# Mutating a minibinder against an archaeal TrmB domain protein

The target is an archaeal transcription regulator TrmB N-terminal domain-containing protein, or possibly one domain of it.

Target sequence: MSPQKPISSISTCKDIVQCAFSLNDFEVEVFRSAFKQGPMRADELADLMGVERSKVYRALQKLLSCGMCIRETRSLEKGGYYHVYSTIDRDVLRSKIERCIGEWNERMRDAMARFDERSANDIV

Starting minibinder, 83 residues: SAKKEFDKLADELLRIADGPGSLKEFEDFFEKVKESVERYVDDPEARRMIERIERLIKNGEVNEDKLALLILDLIDYAKKLLQ

A model of the two together, with the target as the first chain:
């Protein structure tokens, strides 16, 4: 994933995660809450955060799709099952962030190599 | 009210999604949502959303997660029109 923010606005790990995974502020809040709480059902997390259940459900699906969250199926004593959501751990998150930084760096160096190859007539 | 009915439908959907919902259960729930949309909403885009969901179900191109999100999109769109 490419950064979508100007480099002057990227100053925290939050900024990097949002740019790398195309997450909005609310989705990051859901991730932070899920990380702090550990495995929870979507409705329990929504109640804890004091927000609409549908917004949390959508955010959790986004986080699942980008590999930030894990969904586990657990059995009910009387039969049936339910879903709990948890996050990746700190070490996995760190590795994802570092990979994104490395990919972004390589792209920037690649762009500079093309810039260095351009003639003065092509620079603008 | 119609808006309250769609609020209740959203709550029911999310309960199914958080519990032991099967694809069949989501398909049956979609029919319930479709009936409410057709009763309270006369809108070309809502109709297109229903037809797309029906096509995906018929073709076996949905799983539980995808269908749940599609139904939620339909509910939210219907609620938006009723505001």
């Amino acid at each position: 994933m490419s950064p979508q923010k100007p480099i002057s606005s990227i100053s925290t790990c939050k900024d990097i995660v949002q740019c790398a995974f195309s997450l909005n502020d609310f989705e990051v809040e859901v991730f932070r809450s899920a990380f702090k709480q550990g495995p929870m059902r979507a409705d329990e997390l929504a109640d804890l955060m004091g927000v609409e259940r549908s917004k949390v459900y959508r955010a959790l699906q986004k986080l699942l799709s980008c590999g930030m969250c894990i969904r586990e199926t657990r059995s009910l004593e009387k039969g049936g099952y339910y879903h709990v959501y948890s996050t990746i751990d700190r070490d996995v998150l760190r590795s994802k962030i570092e990979r994104c930084i490395g990919e972004w760096n390589e792209r920037m160096r690649d762009a500079m190599a093309r810039f260095d190859e351009r003639s003065a007539n092509d620079i603008v | 009210s119609a808006k309250k009915e769609f609020d209740k439908l959203a709550d029911e959907l999310l309960r199914i999604a958080d519990g032991p919902g099967s694809l069949k259960e989501f398909e049956d729930f979609f029919e319930k949502v479709k009936e409410s949309v057709e009763r309270y909403v006369d809108d070309p885009e809502a109709r297109r959303m229903i037809e797309r969901i029906e096509r995906l179900i018929k073709n076996g191109e949905v799983n539980e997660d995808k269908l749940a999100l599609l139904i939620l999109d339909l509910i939210d769109y219907a609620k938006k029109l009723l505001q």

The site is rich in arginine and tyrosine. The target's helices supply D43, R53, S54, Y57, R58 and Q61, its strands supply R71, T73, Y81, Y82 and H83, and a loop adds R41. The binder meets this surface with helix 1, the loop after it, and helix 4.

All structures and outcomes here are computed predictions, with no affinity measurements behind them. Each trial mutates the reference, meaning the best design so far, and is compared with it. Mutations are always in the binder.

## Trial 1: A10E

A10, in helix 1, has no steady contact with the target. What happens when it becomes glutamate?

Prediction: The variant is superior by the score and becomes the reference. E10 only grazes the target's S54, while the binder's R15 no longer sits near the target's R53. Relief of that repulsion may help, as may extra negative charge facing an arginine-rich site.

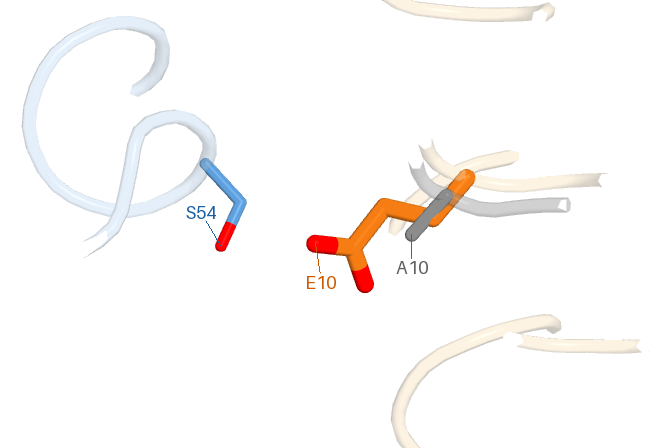
A10E beside the target's S54, with the old side chain in gray, the new one in orange and target residues in blue. Here and below, any dashes link polar atoms that lie close in one sampled model; the discussion ignores those that don't recur across predictions.

## Trial 2: L72M

L72, in helix 4, rests against the target's S54 and R58. How does methionine fare in its place?

Prediction: By the score it is inferior, so leucine stays. M72 lies against the target's Y57 and R58, and the binder's E10 gains a hydrogen bond to S54. Branched leucine probably fits this spot better than a longer, more flexible chain.

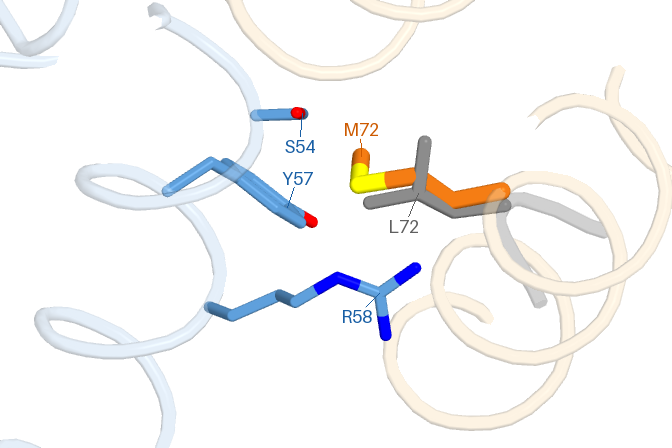
L72M with the target's S54, Y57 and R58.

## Trial 3: A17H, D18W and G19Q

At the end of helix 1, A17 touches the target's Y57. D18 forms a salt bridge with the target's R41, lies near its D43 and shares a backbone hydrogen bond with its H83, to which G19's backbone also bonds. What if all three grow larger?

Prediction: The result is far inferior by the score and is dropped. The binder can no longer be placed reliably on the target. Crowding is a plausible cause, but this trial cannot assign it to one mutation.

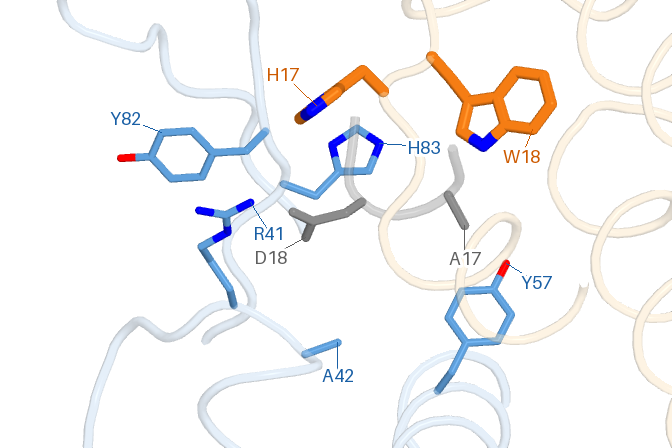
D18W and A17H, laid onto the reference's pose, with the target's R41, Y57, Y82 and H83.

## Trial 4: A17I

A17 meets the ring of the target's Y57 with just a methyl group. What does isoleucine do here?

Prediction: This variant is far inferior by the score, and alanine stays. No dependable binding pose emerges. The helix likely lies too close to Y57 to admit a bulky, branched side chain, even a hydrophobic one.

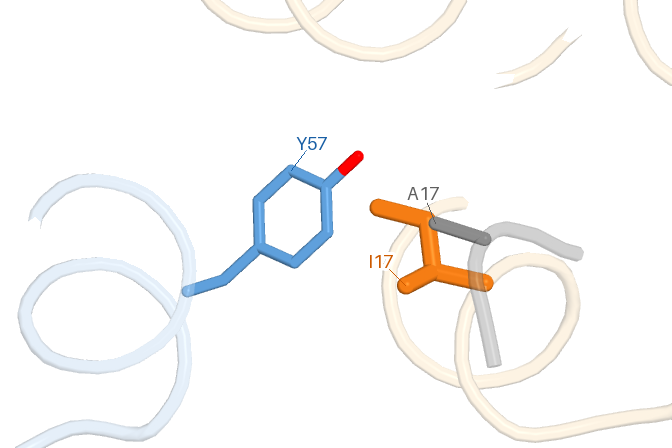
A17I with the target's Y57.

## Trial 5: D18E

D18 pairs with the target's R41, near the like-charged D43, and bonds to the backbone of H83. Does lengthening the acid by one carbon matter?

Prediction: The two designs are about level by the score, and the reference keeps D18. E18 retains the backbone bond but leaves R41 and D43, instead touching the target's Y57 and Y85 and hydrogen bonding to the latter. The gains and losses appear to cancel.

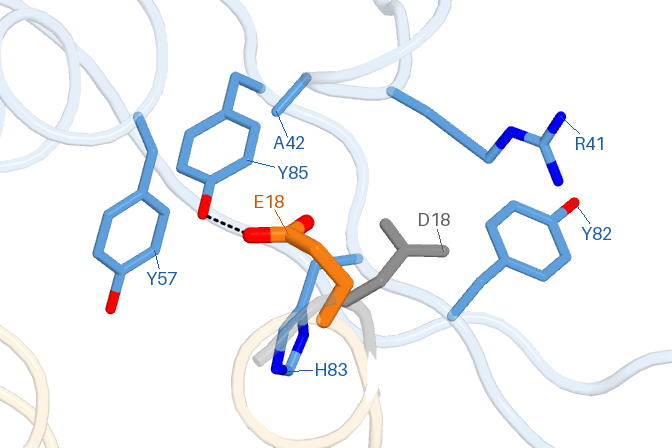
D18E with the target's R41, Y57, H83 and Y85.

## Trial 6: L72D

L72 lies against the target's S54 and positively charged R58. How does a negative aspartate compare?

Prediction: Aspartate is far inferior by the score and is discarded. The complex is too uncertain for contacts to be read. Arginine has a hydrocarbon stem as well as a charged tip, and this position probably needs nonpolar packing that a short acid cannot supply.

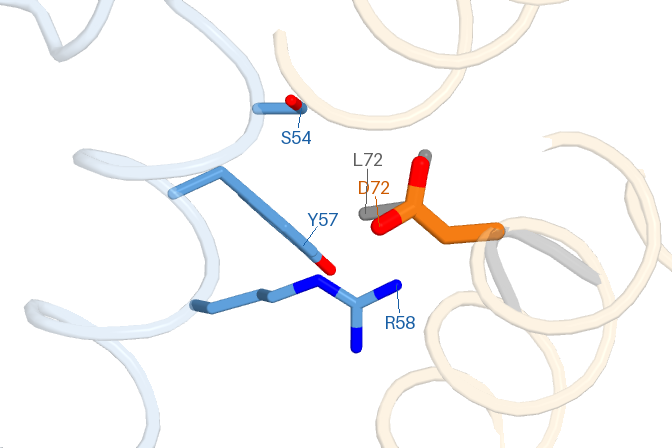
L72D, laid onto the reference's pose, with the target's S54, Y57 and R58.

## Trial 7: D18F, P20S and A68I

D18 engages the target's R41 and H83, the loop residue P20 leans on its Y81, and A68 in helix 4 brushes its Y57. What comes of changing them together?

Prediction: By the score, the combination is far inferior, and the reference stands. No trustworthy pose is found. Added bulk at 18 or 68, or a looser loop without proline, could each be responsible.

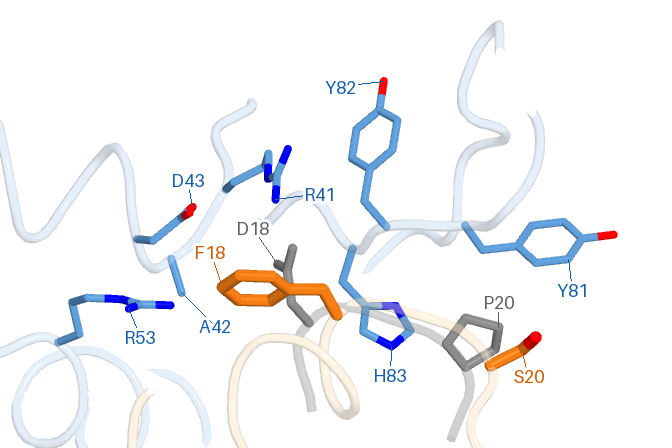
D18F and P20S with target residues including R41, D43, Y81 and H83.

## Trial 8: D76L

D76, in helix 4, makes a salt bridge with the target's R58. What is the effect of leucine there?

Prediction: Leucine is inferior by the score, so D76 remains. L76 makes only glancing contact with R58, while the binder's E10 picks up a hydrogen bond to the target's S54. The lost charge pair is the likely cost.

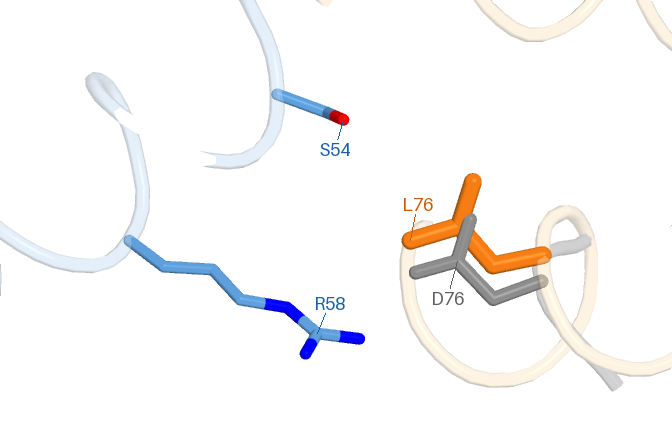
D76L with the target's S54 and R58.

## Trial 9: G19Q

G19 hydrogen bonds through its backbone to the target's H83. How does glutamine do as a single mutation?

Prediction: It is superior by the score, and G19Q joins A10E in the reference. The backbone bond persists, and the neighbouring P20 now also touches the target's Y82 and H83. Glutamine is less flexible than glycine and may steady the helix end against the target's strand. In hindsight, the loss in trial 3 probably arises from A17H, D18W or both.

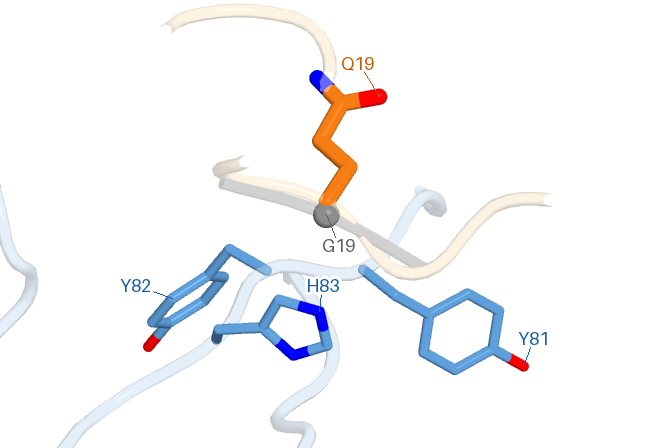
G19Q with the target's Y81, Y82 and H83.

## Trial 10: F29A

F29, in helix 2, makes no lasting contact with the target. What follows from removing its ring?

Prediction: The variant is roughly equal by the score, and F29 is retained. A29 has no steady target contact either. Elsewhere, the binder's A68 settles against the target's Y57, and L72 trades its contact with the target's S54 for a backbone hydrogen bond to R58. These shifts seem to have little net effect.

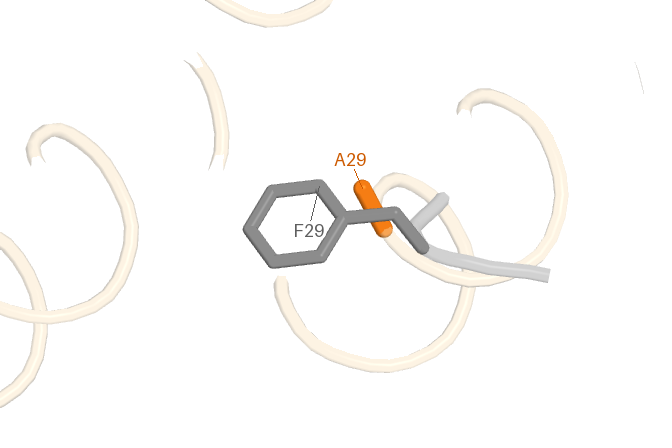
F29A, with no target residue near enough to be drawn.

## Trial 11: D18E, Q19S and K32R

D18 pairs with the target's R41, both D18 and Q19 bond to its H83 through their backbones, and K32 in helix 2 has no steady target contact. How do these polar swaps play out?

Prediction: Together they are inferior by the score, and none is kept. E18 holds the backbone bond but loses the salt bridge, S19 bonds to the backbone of the target's Y81 in place of H83, and R32 finds no partner. Since D18E alone is neutral in trial 5, Q19S is a reasonable suspect, though it is not isolated.

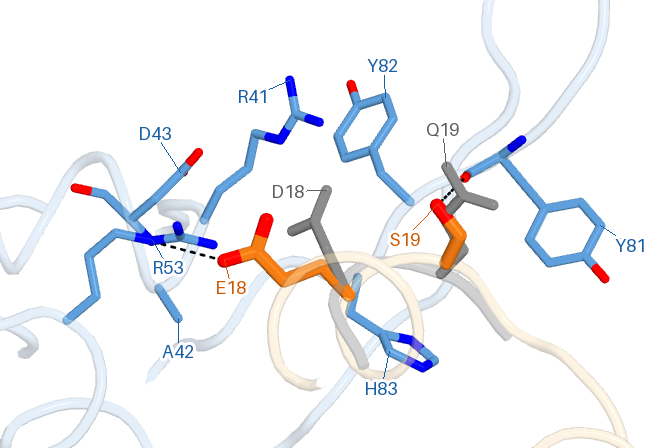
D18E and Q19S with target residues including R41, Y81, Y82 and H83.

## Trial 12: D65V

D65, near the start of helix 4, forms a salt bridge with the target's R71. What if it becomes valine?

Prediction: The valine design is inferior by the score and is set aside. V65 touches the target's Q61, and the binder's E64 takes over the pairing with R71. That substitute apparently falls short, or valine may suit the start of a helix less well.

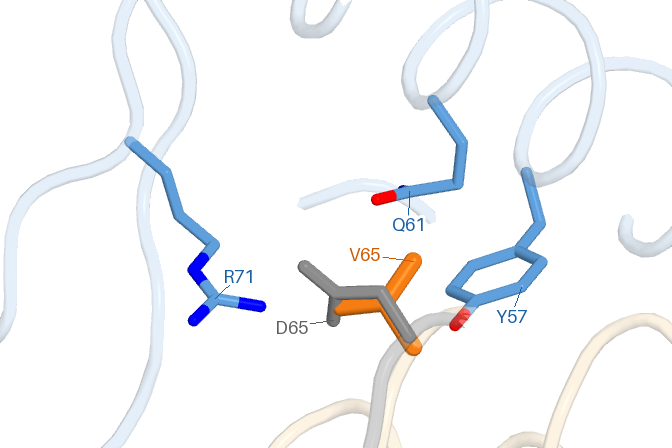
D65V with the target's Y57, Q61 and R71.

## Trial 13: L69P

L69, in helix 4, nestles among the target's Y57, R58 and Q61. How does the design respond to proline?

Prediction: It is far inferior by the score, so L69 stays. The binder has no well-defined position on the target. Proline removes much of the packing surface and lacks the backbone NH a helix relies on, so it probably damages both contact and structure.

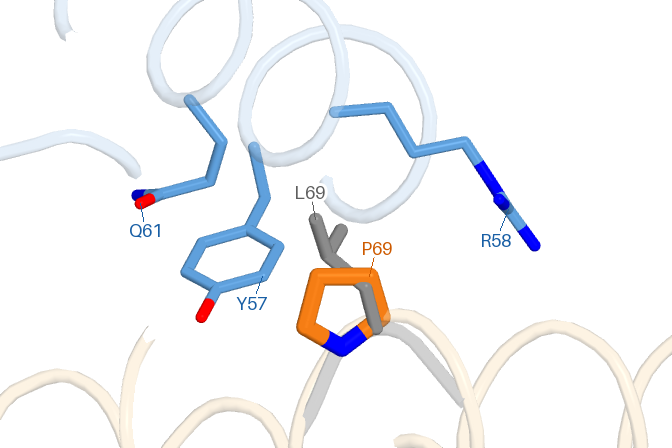
L69P, laid onto the reference's pose, with the target's Y57, R58 and Q61.

## Trial 14: D73Q

D73, a helical turn from D76, also forms a salt bridge with the target's R58. What does a neutral amide do here?

Prediction: By the score, glutamine is far inferior, and aspartate is kept. Q73 hardly reaches R58, which suggests that polarity cannot stand in for charge. The loss exceeds that of D76L, so D73 may be the more important partner, although the replacements differ.

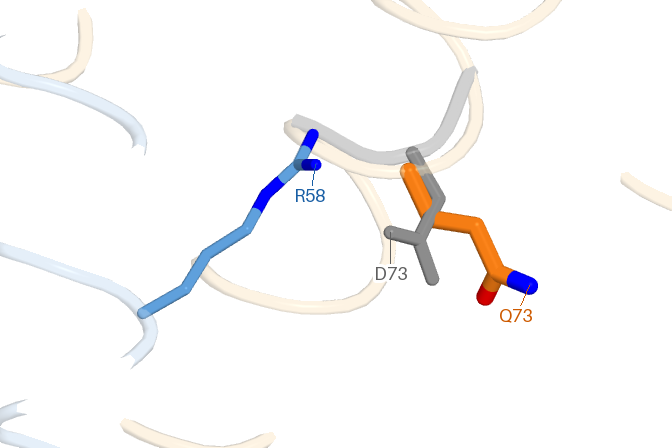
D73Q with the target's R58.

## Trial 15: R15D, P20A and L23M

R15 in helix 1 and L23 in helix 2 have no steady target contacts, while P20 touches the target's T73, Y81, Y82 and H83. Where does mutating all three lead?

Prediction: The variant is superior by the score and becomes the reference. D15 forms a salt bridge with the target's R53, despite lying near its D43. A20 touches only H83, and M23 makes no steady contact. The binder's D11 gains a backbone hydrogen bond to R53, and A68 rests against the target's Y57. Engaging R53 is an appealing explanation, but no mutation can be credited separately.

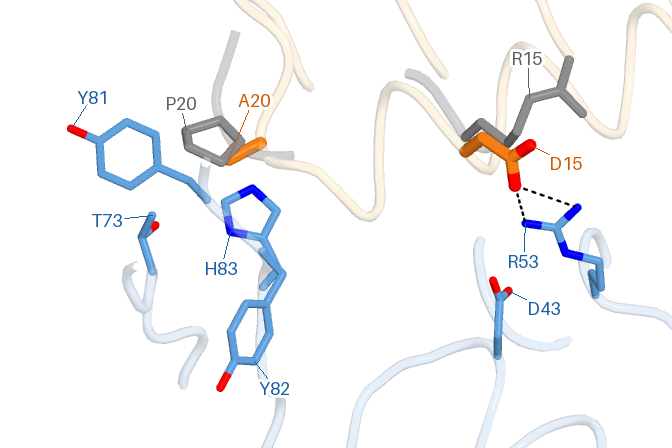
P20A and R15D with the target's D43, R53, T73, Y81, Y82 and H83.

## Trial 16: L14P, D65N and L72E

L14, in helix 1, lies against the target's R53, S54 and Y57. D65 pairs with its R71, and L72 contacts its S54 and R58. What do proline, asparagine and glutamate bring?

Prediction: This set is far inferior by the score, leaving the reference unchanged. No reliable arrangement of the complex is predicted. A disrupted helix, a lost salt bridge and a charge at a packing position could all contribute.

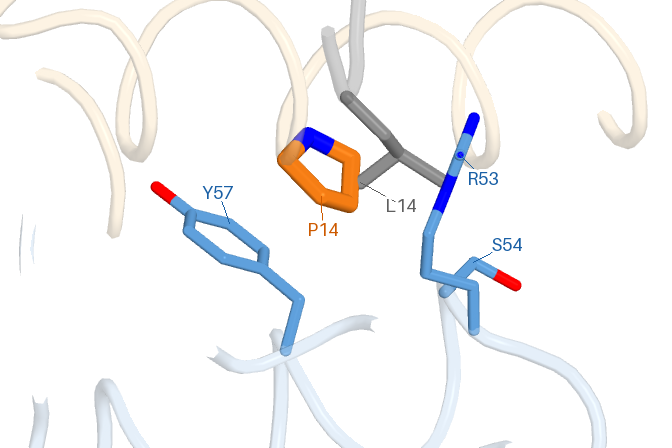
L14P with the target's R53, S54 and Y57.

## The final design

The best design comes from trial 15 and carries A10E, R15D, G19Q, P20A and L23M. It is far superior to the start by the score, and its interface is predicted with confidence.

Final sequence: SAKKEFDKLEDELLDIADQAGSMKEFEDFFEKVKESVERYVDDPEARRMIERIERLIKNGEVNEDKLALLILDLIDYAKKLLQ

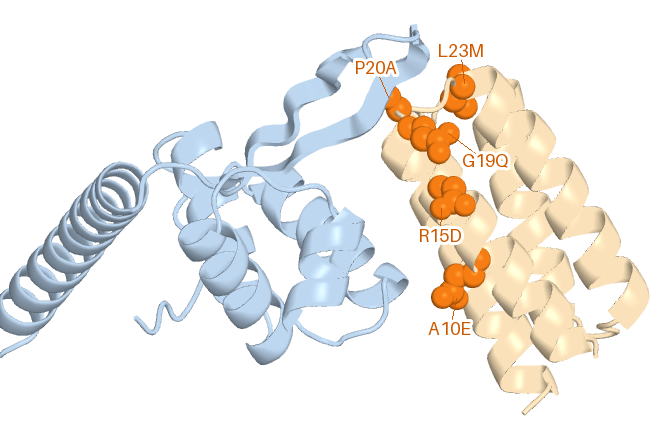
The final complex, with the target in pale blue, the binder in pale orange and side chains that differ from the start as orange spheres.

## What this target wants from a binder

The predictions favor a compact nonpolar centre. The binder's L14, L69 and L72 cover the target helix around S54, Y57 and R58, while A17 and A68 sit against Y57. Position 17 appears to need a small side chain, and position 72 prefers leucine to methionine or aspartate.

Around that centre, they favor acids facing the target's arginines: D11 and D15 with R53, D18 with R41, D65 with R71, and D73 and D76 with R58. The pairing at 73 looks especially important, while position 18 tolerates glutamate as a lone mutation. At the end of helix 1, they favor backbone hydrogen bonds to the target's H83, with glutamine over glycine at 19.

For predicted binding, avoid bulk at 17, charge at 72, neutral replacements for the acids at 65, 73 and 76, and proline within the contacting helices. Large aromatics at 18 are also suspect, although they appear only alongside other mutations.